The site on this phage tail tape measure protein from Brachyspira posed a problem of mixed chemistry. Its helices presented aromatic and aliphatic side chains among polar and charged ones, so a binder had to cover greasy surface without stranding groups that need water or a hydrogen bond. All structures and outcomes described here were computed, and none was measured.

Target sequence: ETSVDGLTSVTNAYGTEVLNVNRASDIMFQTVKLGKTDFTQLSKSLFNVIPTASALGVQFEDIGAAIAVMTAQGTPTSVATTQIRQALVELNKEGSTTDKAFREIAGTSFKEFIEQGGTLQEALQMLAEKAAKSGKDVSSMFSSVESGNAALALSGK

Starting binder sequence: MATREEVRRAIREFLEEIEAAGGKDREAFERAMDRLIRLYREAEREGNEELIYLIYLYVAFLLVLYAAKDPEEFERLVRALREFFRAQS

Co-folded model of the target and the binder:
């Protein structure tokens, strides 16, 4: 309760910032609980993906959920964050194969889709459905092995 | 072993380093994270749940700061961290 009391006093002055930090702490806890990772691996590995995700407006909850899914499937934490970052990079790279495929499905860029309330996993599922129409899996929509592995892991549920 | 004063020193040094750098300094973030992780492992081994939770909050602060999109947001978050740090004894 003392830790909650300490945040409460700062909340009166910096409410939004403190709420974001408290939310991030809770999501880290849930990621450790639901995935096959720990505090040490997660805290060190998140630096790899967080700036990219933030720049695109991808919610911390979605990154935590993705890491939990991928590590539960056996992907090491640092590999998962790198693979997610690469998928985000390809989705956001104007003119990439991935960007073009996504725009054909959604009618918008990935960044606009996120801004309108979409999620990373929804975008990947949409790409997986498009690939399936050609008898292919979602990795065919990505140019790197890392991005394709993230997409395969996250689009299957 | 792990103490609140050691955690406070890690955060004080971090705040001094980012002030001297004038903003985000990846090395300052990495040093602070390494120190906090070391202290976390000690606190976990000792069953010091209150310190574990405090370290969790500081790590979350560092990650949110690192994710800041622009200098104005970064500055607001730094001020929030300083206020939180001052409230801890």

The 89-residue minibinder met the target through its second, third and fourth helices. Each step introduced mutations into the best design so far and was judged against it.

## Step 1: E50M, A67K and L77M

In the binder, Glu50 had no stable target contact, the Ala67 backbone hydrogen-bonded to target Ser54, and Leu77 lay against target Glu17. Provided these mutations were present, the binder's hold was predicted to loosen sharply, and the starting design was retained.

Met50 reached target Glu1 and Met77 stayed beside Glu17. Lys67 touched target Ile50 and Ser54 without the backbone bond, a possible but unisolated cause of the decline.

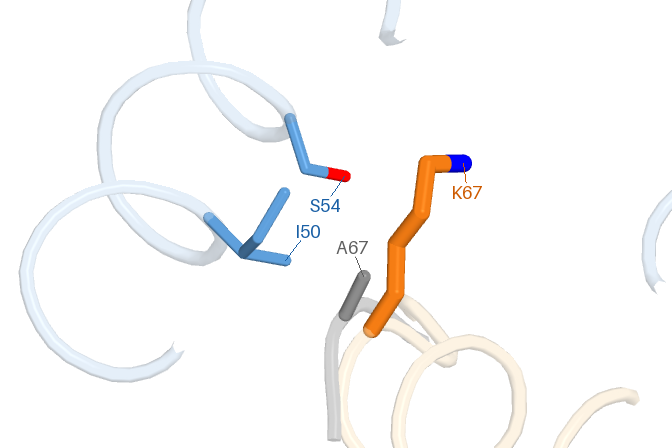
A67K is shown near target Ile50 and Ser54, with the old side chain gray, the new one orange and target residues blue. Here and below, any dashes link polar atoms that lie close in one sampled model; the text counts only contacts that most of the models share.

## Step 2: M33A

Met33, on the binder's second helix, had touched target Ser43 and Phe47. With M33A, predicted binding improved, and this became the best design so far.

Ala33 kept only the Phe47 contact, while binder Arg41 gained a hydrogen bond to target Thr40. The shorter side chain may have let the helix settle more comfortably.

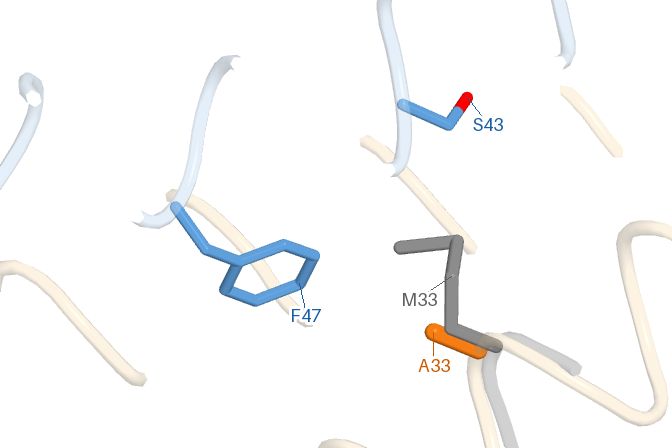
M33A is shown with target Ser43 and Phe47.

## Step 3: K24P, A33M and R41E

Binder Lys24 sat in a loop without a lasting target contact, and Ala33 touched target Phe47. Binder Arg41 hydrogen-bonded to target Thr40, close to the like charge of target Lys44. The combined change hurt predicted binding and was dropped.

Pro24 found no partner, Met33 touched Phe47, and Glu41 kept the bond without the like-charge pairing. Reversing step 2 was a plausible cause, although proline could also have strained the loop.

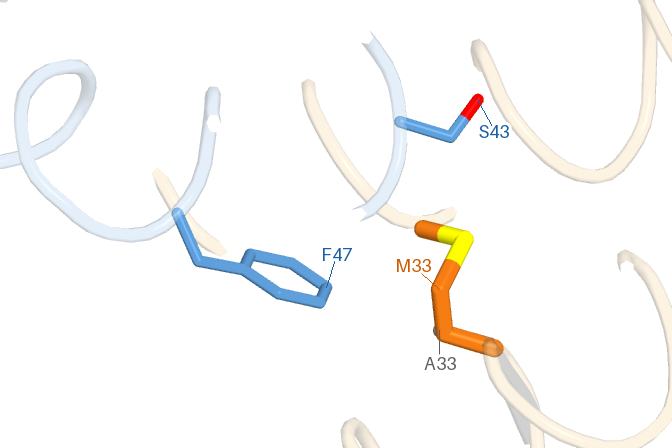
A33M is shown with target Ser43 and Phe47.

## Step 4: L57K

Leu57, on the binder's third helix, had rested against target Leu7 and Asn22. Provided L57K was present, the modelled hold stayed about the same, and the mutation was not adopted here.

Lys57 hydrogen-bonded to Asn22 and touched target Ser25, but the Leu7 contact and binder Arg41's bond to target Thr40 disappeared. Gains and losses apparently balanced.

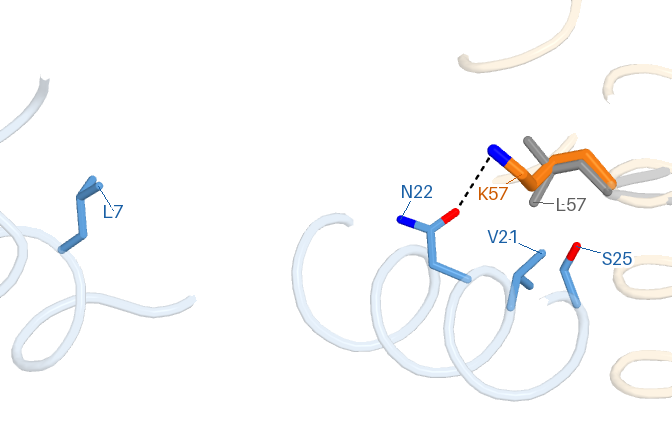
L57K is shown with target Leu7, Val21, Asn22 and Ser25.

## Step 5: I37L, L77Q and A80K

Binder Ile37 had lain across target Thr40, Ser43 and Lys44. On the fourth helix, binder Leu77 met target Glu17, and Ala80 grazed target Glu17 and Val18. With these mutations, predicted binding weakened greatly, and they were discarded.

The binder could not be placed reliably, so its new contacts were unknown. Crowding by the long Lys80 was one untested possibility.

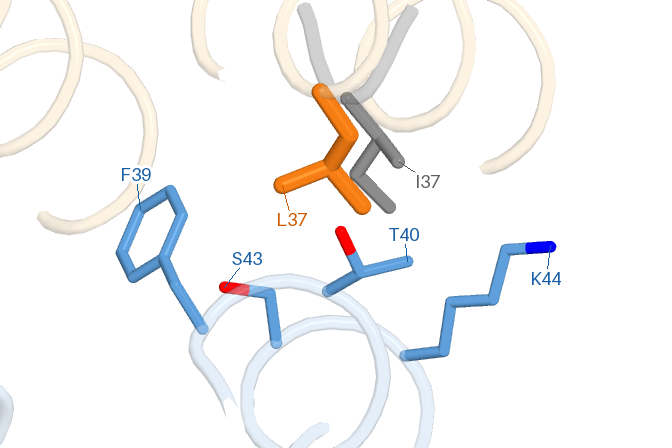
I37L is shown with target Phe39, Thr40, Ser43 and Lys44.

## Step 6: E6S

Glu6, on the binder's first helix, had made no persistent target contact. The E6S change was about neutral for predicted binding and was not kept.

Ser6 likewise engaged nothing, consistent with a position outside the interface. Binder Val59 gained a contact with target Met28, without evident benefit.

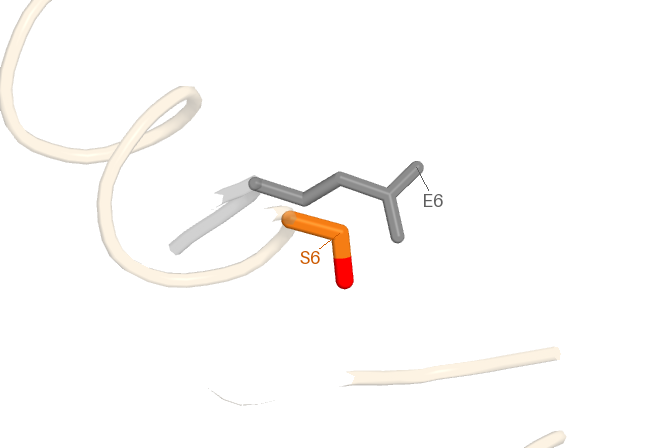
E6S is shown, with no target residue near enough to be drawn.

## Step 7: R41E, L57K and V64L

Binder Arg41 had bonded to target Thr40 near target Lys44, binder Leu57 had touched target Leu7 and Asn22, and binder Val64 had met target Val21. Provided all three mutations were present, the hold was predicted to tighten, giving a new best design so far.

Glu41 kept the Thr40 bond, Lys57 bonded to Asn22, and Leu64 covered target Asn20 as well as Val21. Binder Ala67, Lys69 and Arg79 gained contacts with target Ile50, Ser54 and Tyr14, respectively, while binder Glu83 and Phe84 lost theirs with target Tyr14 and Leu7. Because L57K alone had been neutral, charge relief at position 41 or fuller packing at 64 probably contributed, though neither was isolated.

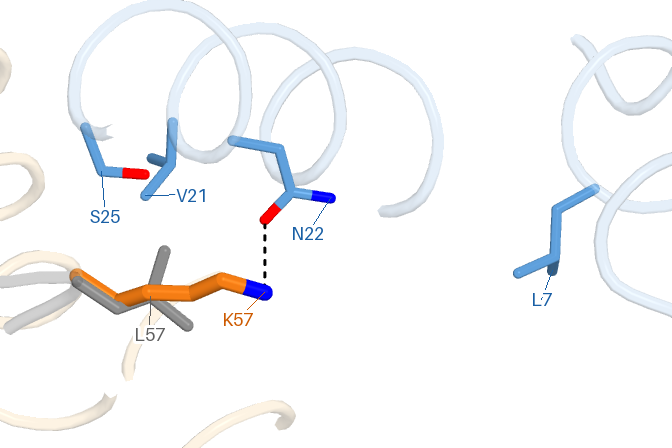
L57K is shown with target Leu7, Val21, Asn22 and Ser25.

## Step 8: Y56L, L63Y and R76Q

Binder Tyr56 had nestled against target Met28, Phe29 and Phe39, and binder Leu63 against target Met28, Leu46 and Phe47. Binder Arg76 formed a salt bridge with target Glu17. With these mutations, computed binding weakened severely, and the set was rejected.

No dependable arrangement of the complex emerged. Removing a ring at 56, forcing one in at 63 and neutralizing 76 could each have been damaging.

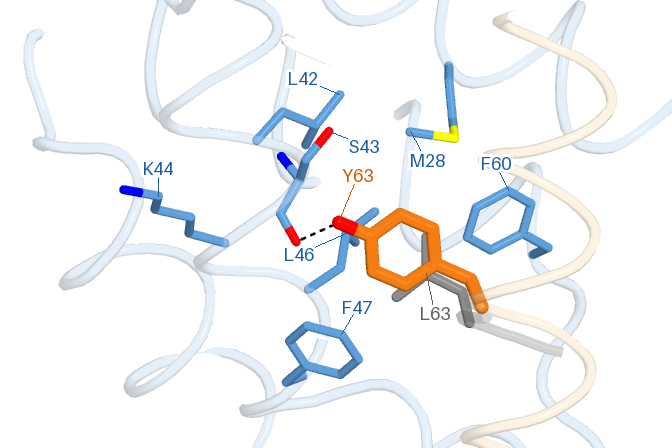
L63Y is shown among target residues including Met28, Leu46, Phe47 and Phe60.

## Step 9: F29K, Y56V and Y66M

Binder Phe29 had only brushed target Phe47, while binder Tyr56 met target Met28, Phe29 and Phe39, and binder Tyr66 covered target Phe47 and Pro51. The triple change badly hurt predicted binding and was abandoned.

Lys29 had no stable partner, Val56 exchanged Met28 for target Ser25, and Met66 lost Pro51. Binder Leu63 reached target Phe60, but binder Ile55, Ala60 and Ala67 each lost contact with a target neighbor. Removing three aromatic rings together probably left the hydrophobic surface poorly covered.

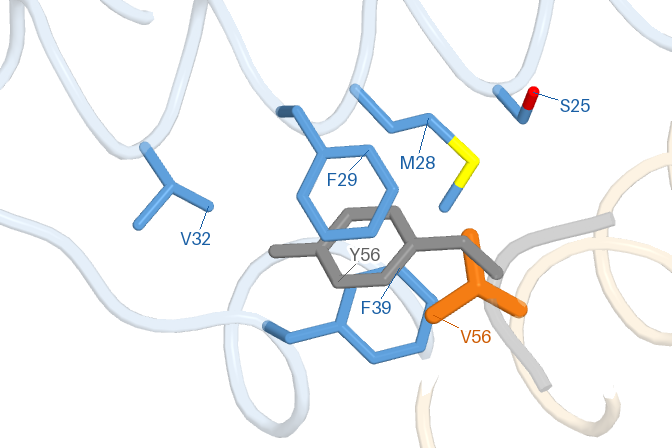
Y56V is shown with target Ser25, Met28, Phe29, Val32 and Phe39.

## Step 10: Y66L

Tyr66, late in the binder's third helix, had lain against target Phe47 and Pro51. Provided Y66L was present, the modelled hold loosened, so tyrosine stayed.

Leu66 touched both residues, but binder Ala67 and Lys69 parted from target Ile50 and Ser54. A flat ring probably suited the phenylalanine and proline better than a branched chain, helping to seat this end of the helix.

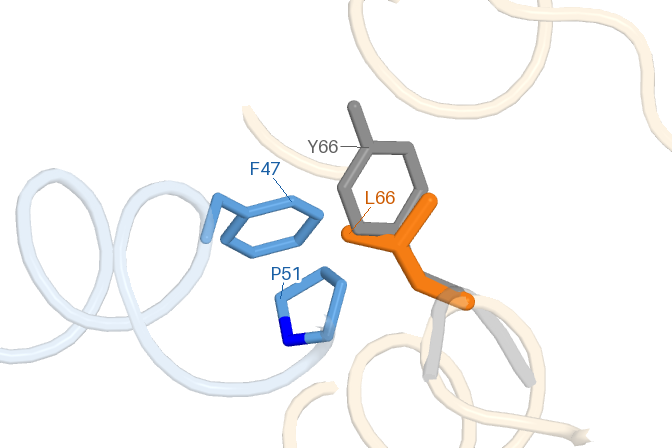
Y66L is shown with target Phe47 and Pro51.

## Step 11: A33F, F61I and L77A

Binder Ala33, Phe61 and Leu77 had touched target Phe47, Val21 and Glu17, respectively. With these mutations, predicted binding weakened markedly, and none was carried forward.

The binder shifted. Phe33 and Ile61 kept their partners, but Ala77 had none. Binder Phe29 gained contact with target Phe47 as binder Leu62 and Leu63 lost it, and binder Leu64 left target Asn20. Bulk at 33 may have pried the third helix away, in keeping with step 2, although the other mutations could have contributed.

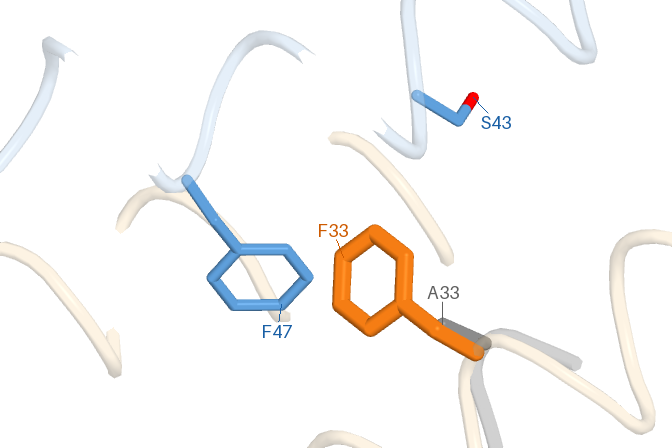
A33F is shown with target Ser43 and Phe47.

## Step 12: L65I, F85V and A87E

Binder Leu65, on the third helix, and Phe85 and Ala87, on the fourth, had all lacked stable target contacts. The combined change helped predicted binding and became the best design so far.

Ile65 and Val85 remained unengaged, whereas Glu87 lay against target Tyr14 and hydrogen-bonded to it. Binder Glu83 replaced Arg79 against that tyrosine, and binder Phe29 and Val59 gained contacts with target Phe47 and Ser43. A carboxylate suits a tyrosine hydroxyl, but indirect effects of the other mutations could not be excluded.

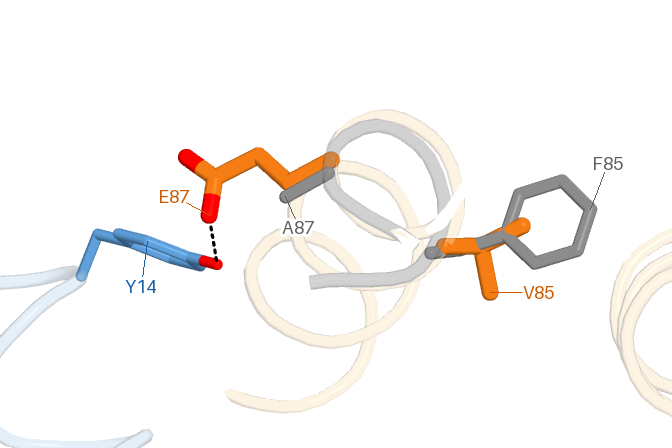
A87E and F85V are shown with target Tyr14.

## Step 13: Y66F

Binder Tyr66 still rested on target Phe47 and Pro51. Provided Y66F was present, the predicted hold was essentially unchanged, and tyrosine was retained.

Phe66 preserved both contacts. Together with step 10, this suggested that the ring mattered and its hydroxyl was dispensable.

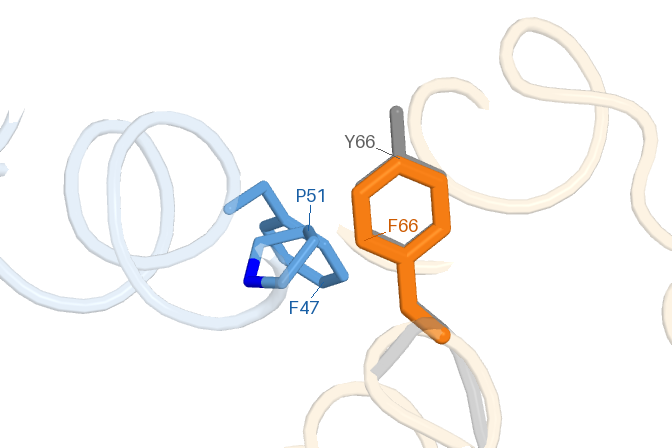
Y66F is shown with target Phe47 and Pro51.

## Step 14: Y40I, Y56F and F84L

Binder Tyr40 had touched target Phe39, binder Tyr56 had met target Met28, Phe29 and Phe39, and binder Phe84 had skimmed target Tyr14 and Val18. With these mutations, computed binding weakened greatly, and they were set aside.

Ile40 and Phe56 kept their partners and Leu84 had none, but the binder moved. Binder Ile37 and Glu41 lost their respective contact and hydrogen bond with target Thr40, though Glu41 still touched it. Binder Glu44 bonded there instead, near the like charge of target Asp38. That repulsion may have been costly, but the contacts did not reveal which mutation caused the shift.

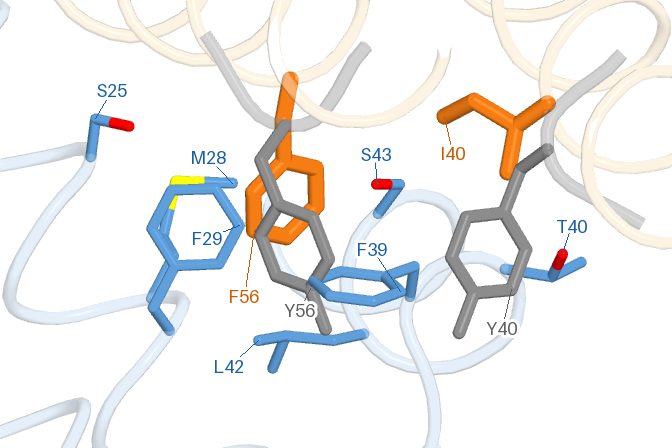
Y56F and Y40I are shown among target residues including Met28, Phe29, Phe39 and Thr40.

## Step 15: Y40R, E41D and A60R

Binder Tyr40 had leaned on target Phe39, binder Glu41 had bonded to target Thr40, and binder Ala60 had sat against target Ala24 and Ser25. The triple change severely hurt predicted binding and was rejected.

The complex had no trustworthy geometry. Arginine was probably too large for the space at 60, though the lost ring at 40 and shorter acid at 41 were also suspects.

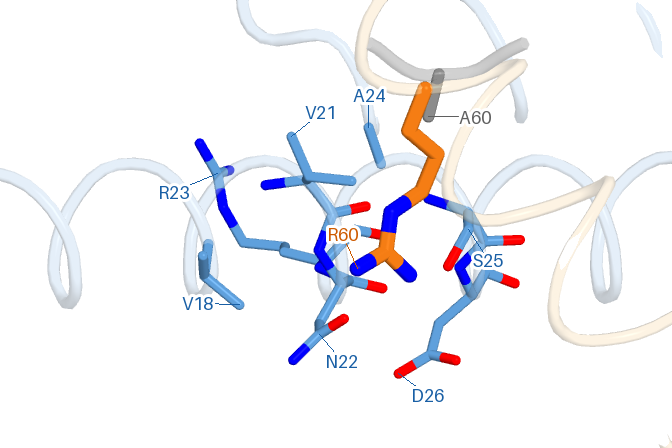
A60R is shown near target Val21, Ala24 and Ser25, with the variant laid onto the earlier design's pose.

## The resulting design and what the target favored

The best design overall came from step 12 and carried M33A, R41E, L57K, V64L, L65I, F85V and A87E. Its interface was modelled with confidence, and its predicted binding was far better than that of the starting design.

Final binder sequence: MATREEVRRAIREFLEEIEAAGGKDREAFERAADRLIRLYEEAEREGNEELIYLIYKYVAFLLLIYAAKDPEEFERLVRALREFVREQS

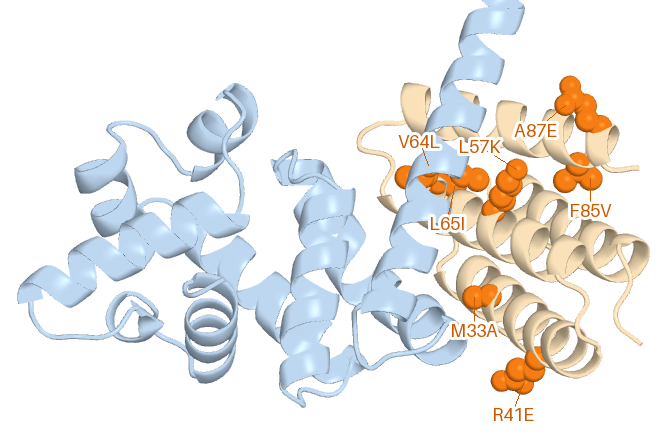
The whole final complex is shown with the target pale blue, the binder pale orange and side chains that differ from the start as orange spheres.

The predictions favored a hydrophobic center, with binder Tyr40, Tyr56 and Leu63 covering the patch formed by target Met28, Phe29, Phe39, Leu46 and Phe47, and binder Phe61 and Leu64 over target Val21. Support for these residues, and for the small Ala60, came only from contacts and combined mutations. Single mutations gave firmer evidence for alanine over methionine at binder position 33 and for an aromatic ring at 66, both against target Phe47.

Around that center, the favored design paired binder Glu41 with target Thr40, Arg76 with target Glu17 and Glu87 with target Tyr14, while binder position 57 accepted leucine or lysine. The predictions argued against leucine at 66 and, less certainly, against bulk at 33 or 60, stripping aromatic rings from the center, and disturbing binder Ala67 or Leu77.